The target is chemosensory protein 2 from Tetrastichinae.

Target sequence: MKVILFVFLAFYAVAAEQLYSDQYDYVDVSKILSDDALREEYYNCYMGTSPCLTADAQYFKEILPEAALTKCVKCTDKQKDNFQKIATWFTKNQPEKWDAYTKKAVEIYNQSQKAPE

Starting nanobody, numbered sequentially along the chain: QVQLVESGGGLVQPGGSLRLSCAASGFTISDKFMSWVRQAPGEGFEWVSSISVRGNKDDGDSAKGRFTTSRDDAKNTLYLQMSNLQPEDTGVYYCATFDISPDSGPGFSWGQGTQVTVSS

Modelled complex:
Amino acid sequence: MKVILFVFLAFYAVAAEQLYSDQYDYVDVSKILSDDALREEYYNCYMGTSPCLTADAQYFKEILPEAALTKCVKCTDKQKDNFQKIATWFTKNQPEKWDAYTKKAVEIYNQSQKAPE
Amino acid sequence: QVQLVESGGGLVQPGGSLRLSCAASGFTISDKFMSWVRQAPGEGFEWVSSISVRGNKDDGDSAKGRFTTSRDDAKNTLYLQMSNLQPEDTGVYYCATFDISPDSGPGFSWGQGTQVTVSS
């Protein structure tokens, strides 16, 4: 009995998926995290409570919710490292802000999955 | 290593109730934001309910007033109490937490899920 399995078409589609743009991978996340005012500015931009003041902040605001919910599968190696640094810093130093951001990321991702008909 | 195992799903009639469980290992659930997420067939993930590190609970819009997340720290287990279930609540339910383990990469980890089906 010969059975043709079509089970892994989703796997092939994932393998063909394009990574996020590396155009802002030069940004020094450690420097942002160490500067209280700059860190808060980026955080508020990602939370949507203040405008994003730089093009890199706007770009990462747009992709980070998907990255968080998909285990950073479309991230460059630098983006994975940077996201790990951010998550580690907030979990250790400001866990309630981290809770708020991860909840926000889930909400944004949910809304993006409910595209208008 | 973060591991999450969901259970307690099944077939229920509209208006019925279910209690889902999520057994966690590799971390302490009271140290992390924990959430319940669901996926209906052919749709994306929908955040349903959550509990913060400090124990503050929050429901998503579709679960408003019907679902309650709780945890048992001694058993390292998260629960979702669902009431007044409707057919649109049908889907696979996952518990999730943000995983910062260096080996797995940054992002939410979740288990295999548990199927909830609401049908007469």

Every structure and change in binding here comes from a computational model, and none is measured.

## Mutant 1: Lys57Thr

We begin in the binder's CDR2 with Lys57Thr, and predicted affinity is about the same. Neither side chain keeps a steady contact with the target, so the baseline, our best design so far, remains the starting sequence.

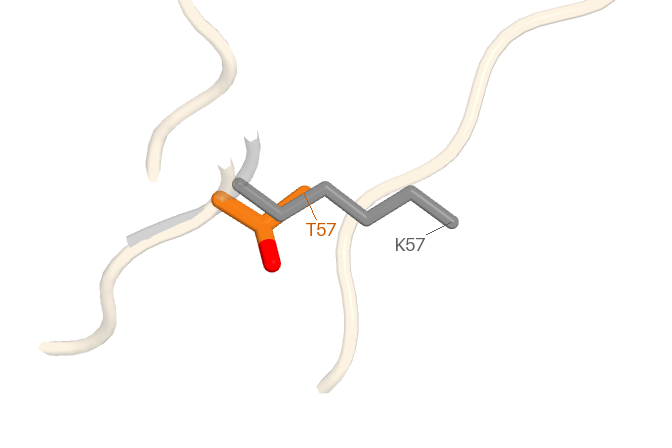
Lys57Thr has no target residue near enough to draw; close-ups show the old side chain in gray, the new in orange and target residues in blue. These views use one predicted model apiece and draw its polar contacts as dashes; a bond that most other predictions lack is treated as absent in the text.

## Mutant 2: Asp58Leu

Next door, Asp58Leu is predicted to bind more weakly. The aspartate forms a salt bridge with the target's Lys103, while leucine can only rest against it. Losing that charge pair seems to outweigh any relief from removing a negative charge near the target's Glu107. We keep aspartate.

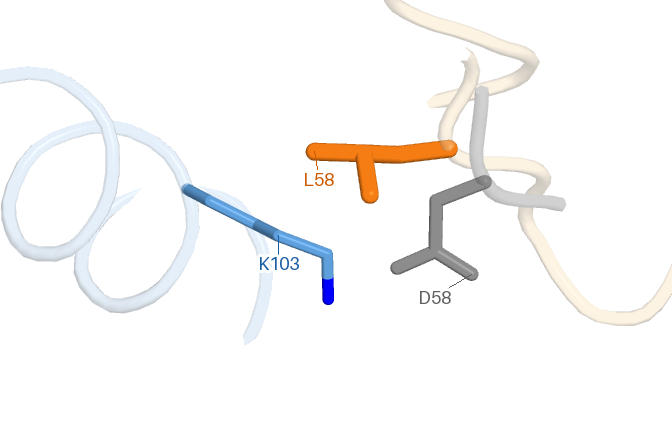
Asp58Leu with the target's Lys103.

## Mutant 3: Ser52Gly

Ser52Gly, also in CDR2, scores level with the baseline. Both residues only graze the target's Asp99. Some packing slips elsewhere, against the target's Thr91, Lys103 and Val106, with no evident cost. Serine stays.

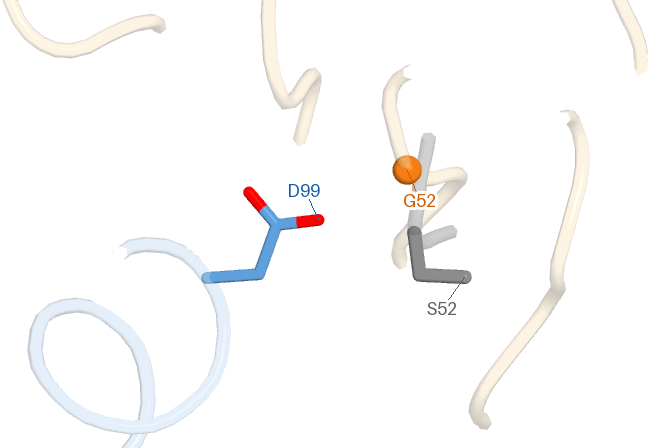
Ser52Gly with the target's Asp99.

## Mutant 4: Arg54Gly

With Arg54Gly in the same loop, predicted binding hardly moves. Glycine gives up the packing and salt bridge with the target's Glu96, while the binder's Pro106 picks up the target's Gln84. This salt bridge looks more dispensable than the one to Lys103, but the baseline is unchanged.

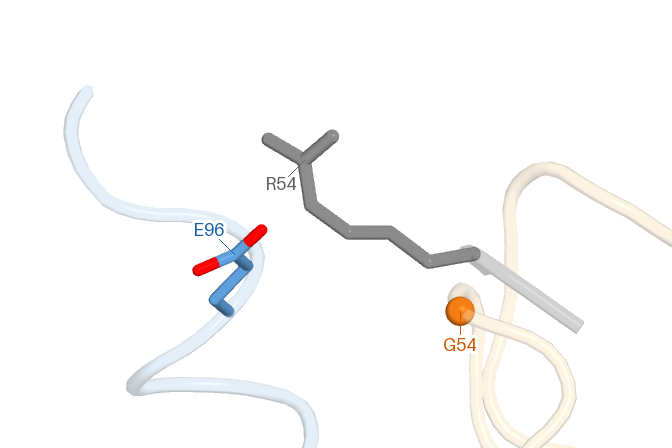
Arg54Gly with the target's Glu96.

## Mutant 5: Ile100Tyr

Now to CDR3, where Ile100Tyr is expected to hurt. Isoleucine lies against the target's Ala87 and Thr91, and its backbone hydrogen-bonds to Gln84. The tyrosine mutant cannot be placed reliably, so we can only infer that its ring is too bulky for this helical surface. We keep isoleucine.

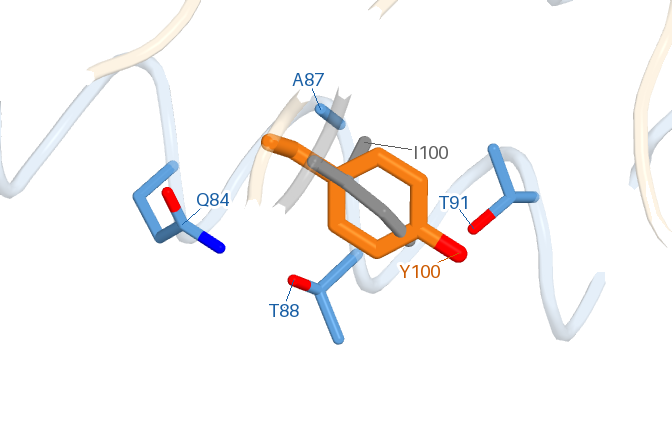
Ile100Tyr with the target's Gln84, Ala87, Thr88 and Thr91.

## Mutant 6: Phe33Val

In CDR1, Phe33Val is computed to be roughly neutral. The ring covers the target's Asp99, Thr102 and Lys103, whereas valine just brushes Asp99. The binder also loses Val53's backbone hydrogen bond to that aspartate and Ile100's contact with the target's Thr91. A large hydrophobic group apparently earns little on this polar patch. The baseline stands.

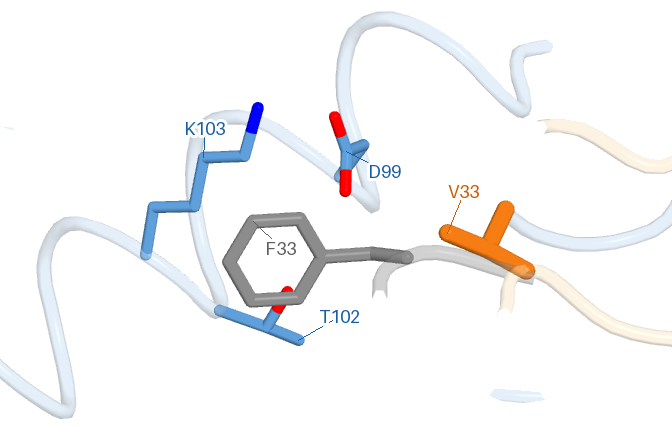
Phe33Val with the target's Asp99, Thr102 and Lys103.

## Mutant 7: Pro106Val

Back in CDR3, Pro106Val lowers predicted affinity. Proline nestles against the target's Cys72, Lys80 and Phe83, and valine trades Lys80 for Gln84. Contacts from CDR1 and CDR2 to the target's Asp99 and Lys103 drop away too. Proline's ring may hold the loop in a shape that seats the whole binder, and it stays.

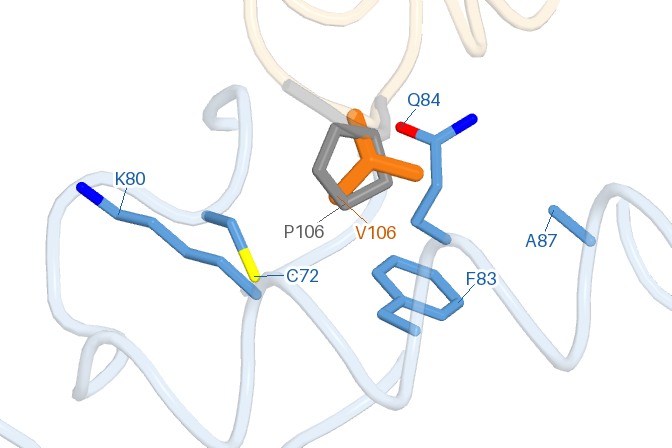
Pro106Val with the target's Cys72, Lys80, Phe83, Gln84 and Ala87.

## Mutant 8: Phe98Met

Phe98Met, in CDR3, scores far below the baseline. Phenylalanine sits in a largely hydrophobic pocket formed by the target's Ala68, Phe83, Ala87, Trp98 and Thr102. With methionine, no dependable pose emerges. A flexible chain probably cannot replace a flat ring among those aromatic neighbors, so we discard it.

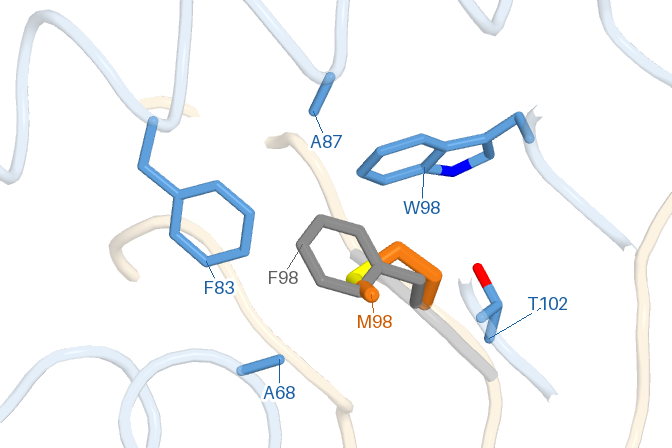
Phe98Met with the target's Ala68, Phe83, Ala87, Trp98 and Thr102.

## Mutant 9: Gly107Met

Further along CDR3, Gly107Met is computed to be strongly unfavorable. Glycine's backbone hydrogen-bonds to the target's Lys71, and the mutant's placement is uncertain. There may be no room for a side chain, or the loop may need backbone angles that suit glycine. We keep glycine.

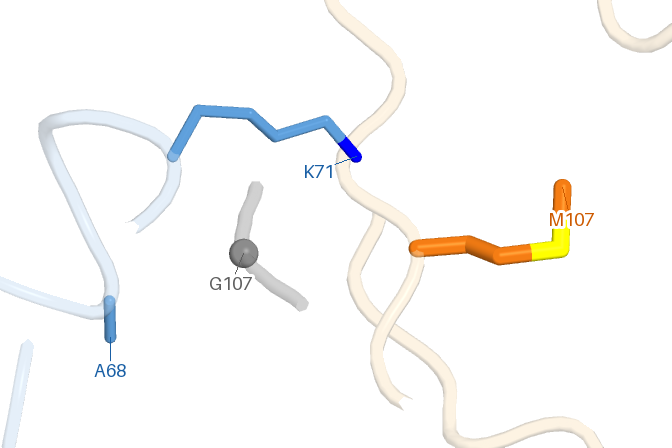
Gly107Met, laid onto the earlier design's pose, with the target's Ala68 and Lys71.

## Mutant 10: Pro106Glu

For Pro106Glu, predicted affinity is much lower, and there is no trustworthy pose. Replacing proline loosens the backbone and would put a charge beside the target's nonpolar Cys72 and Phe83. The nearby Lys80 apparently does not compensate. Proline stays.

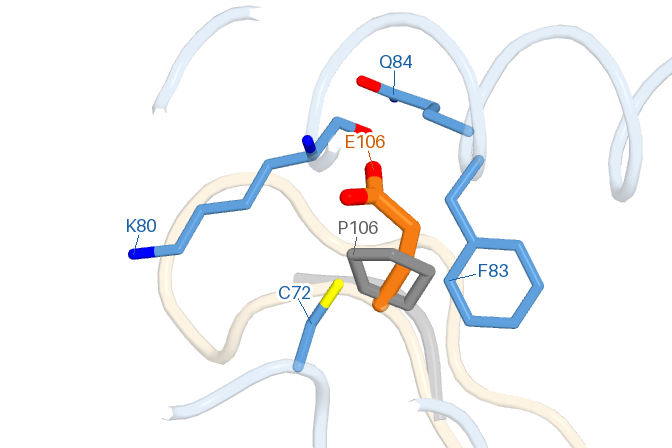
Pro106Glu with the target's Cys72, Lys80, Phe83 and Gln84.

## Mutant 11: Phe98Ile

Phe98Ile is predicted to bind far more weakly. Isoleucine is hydrophobic, but shorter and branched near the backbone, so it probably cannot span the target's pocket as the ring does. We have no reliable pose to check this against, and we keep phenylalanine.

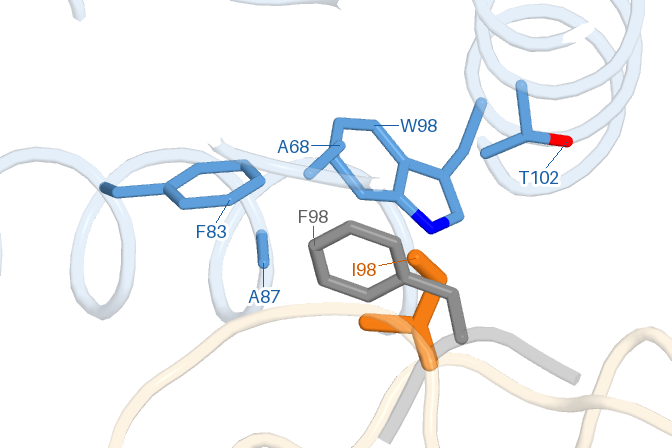
Phe98Ile with the target's Ala68, Phe83, Ala87, Trp98 and Thr102.

## Mutant 12: Gly107Leu

Gly107Leu is expected to hurt badly. Like methionine, leucine leaves the binding geometry unresolved. Both results suggest that the loop's close approach to the target's Lys71 cannot accommodate a bulky side chain here. Glycine remains.

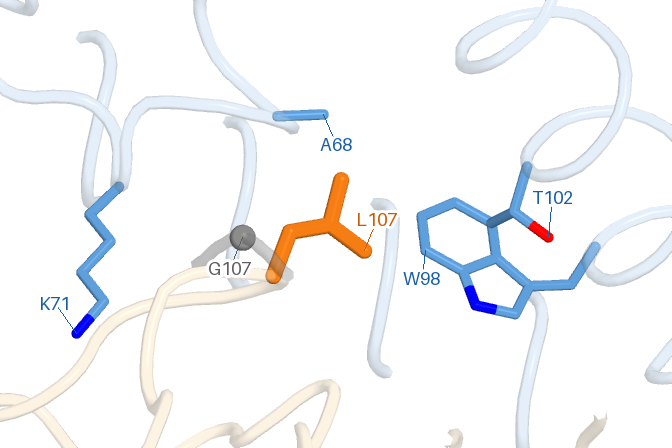
Gly107Leu with the target's Ala68, Lys71, Trp98 and Thr102.

## Mutant 13: Pro106Trp

Pro106Trp scores below the baseline. Tryptophan loses proline's contact with the target's Lys80 but reaches Leu64, Ala67, Ala68 and Gln84, and hydrogen-bonds to the backbones of Cys72 and Phe83. The binder's Ser104 also gains a hydrogen bond to the target's Lys71.

Meanwhile, the binder's Phe98 loses the target's Phe83 and Ala87, and Val53 loses its hydrogen bond. The new ring seems to win its contacts at the expense of a more valuable anchor. We keep proline.

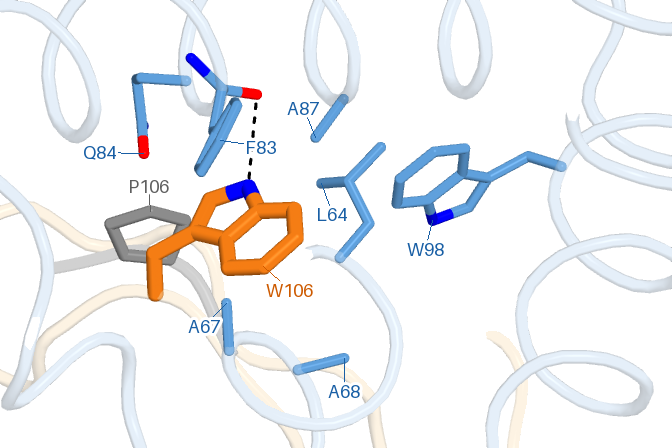
Pro106Trp with the target's Leu64, Ala67, Ala68, Phe83, Gln84, Ala87 and Trp98.

## Mutant 14: Pro102Ser

Pro102Ser, in CDR3, makes no real difference to predicted affinity. Proline skims the target's Gln84, and serine skims Lys71 instead. The binder's Pro106 gains contact with Gln84 as its Gly105 loses a hydrogen bond to Lys71. This position looks peripheral, and the baseline holds.

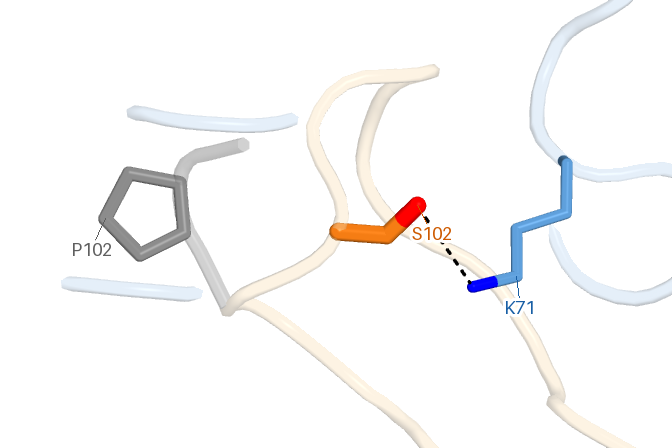
Pro102Ser with the target's Lys71, the old binder laid onto the new pose.

## Mutant 15: Phe33Ser

In CDR1, Phe33Ser is predicted to bind more tightly. Serine replaces the ring's broad packing with a hydrogen bond to the target's Asp99, and the binder's Pro106 gains a backbone hydrogen bond with the target's Cys72. The binder's Trp47 loses the target's Val106, and Val53 and Ile100 lose the same contacts as with Phe33Val.

Since shrinking to valine is neutral, the hydroxyl's pairing with aspartate is the likely benefit. This mutant becomes the baseline.

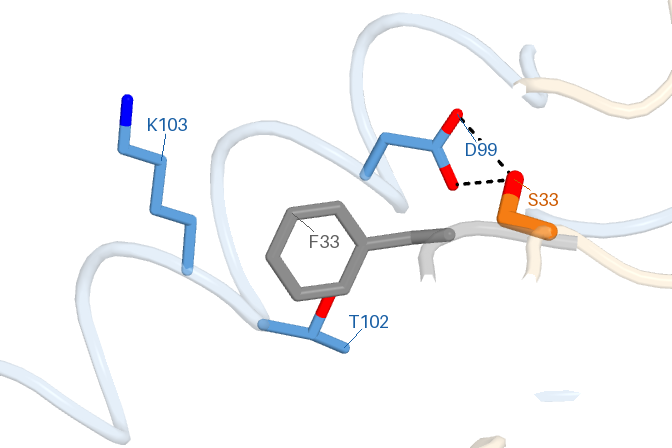
Phe33Ser with the target's Asp99, Thr102 and Lys103.

## Mutant 16: Phe98Leu

With Ser33 in place, Phe98Leu is computed to be highly unfavorable. Leucine still touches the target's Ala87 and Trp98 but misses Ala68, Phe83 and Thr102, and the binder's Phe108 loses the target's Val106. The pocket looks underfilled, which could also explain methionine and isoleucine. Phenylalanine stays.

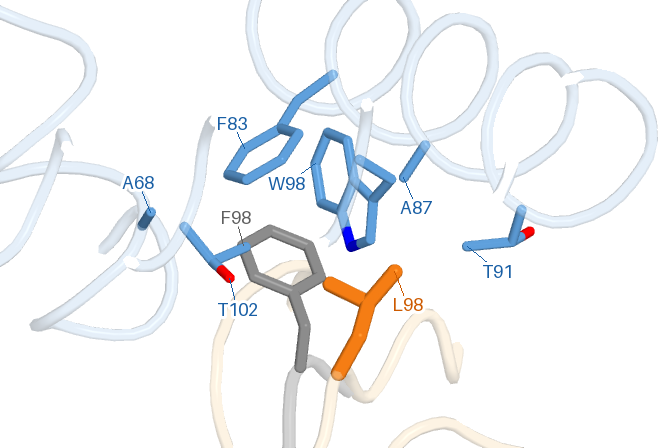
Phe98Leu with the target's Ala68, Phe83, Ala87, Thr91, Trp98 and Thr102.

## Mutant 17: Gly105Pro

Gly105Pro, in CDR3, scores above the baseline. In the Ser33 design, this glycine has only a glancing contact with the target's Lys71. Proline restores the backbone hydrogen bond, and the binder's Ile100 regains the target's Thr91. Stiffening the loop may hold it in its bound shape. We carry the change forward.

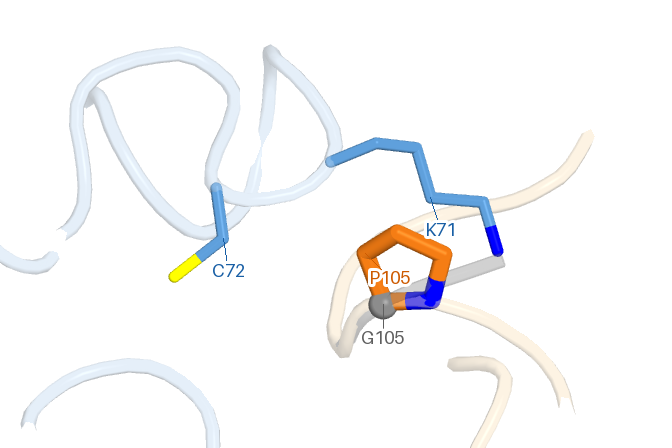
Gly105Pro with the target's Lys71 and Cys72.

## The design and its target

The best design is Phe33Ser + Gly105Pro. Its predicted affinity is much higher than the starting nanobody's, although the modelled interface is only moderately confident.

Final sequence: QVQLVESGGGLVQPGGSLRLSCAASGFTISDKSMSWVRQAPGEGFEWVSSISVRGNKDDGDSAKGRFTTSRDDAKNTLYLQMSNLQPEDTGVYYCATFDISPDSPPGFSWGQGTQVTVSS

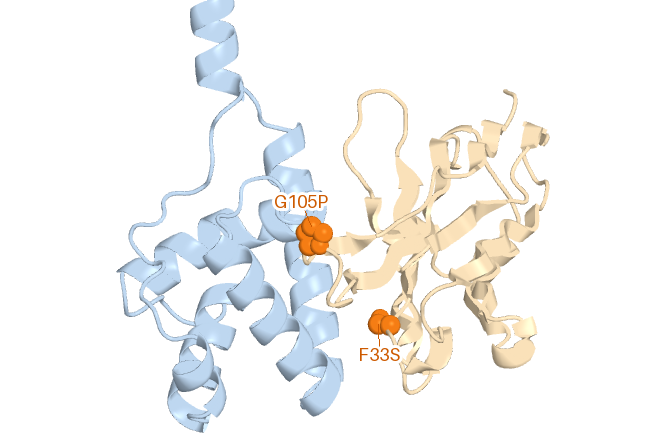
The final complex, with the target in pale blue, the binder in pale orange and the changed side chains, Ser33 and Pro105, as orange spheres.

So what does this target want? The predictions favor a CDR3 with Phe98 filling the pocket beside the target's Phe83 and Trp98, and a compact, hydrophobic Ile100 against the target's Ala87 and Thr91. They favor the binder's Pro105, Pro106 and Gly107 for fitting the loop along the target's Lys71 and Cys72.

The binder's Asp99, Ser104 and Ser109 also engage Lys71, and its Phe108 and Trp110 rest on the target's Leu69, though these positions are untested.

On the polar side, the predictions favor a small hydrogen-bonding residue at binder position 33, facing the target's Asp99, and a negative charge at 58, facing the target's Lys103. Binder positions 52, 54, 57 and 102 tolerate the changes tried.

In the binder, the predictions argue against aliphatic replacements at 98, bulk at 100 or 107, and giving up Pro106 or Asp58. Extra contacts are not expected to help when they pull Phe98 away from its pocket.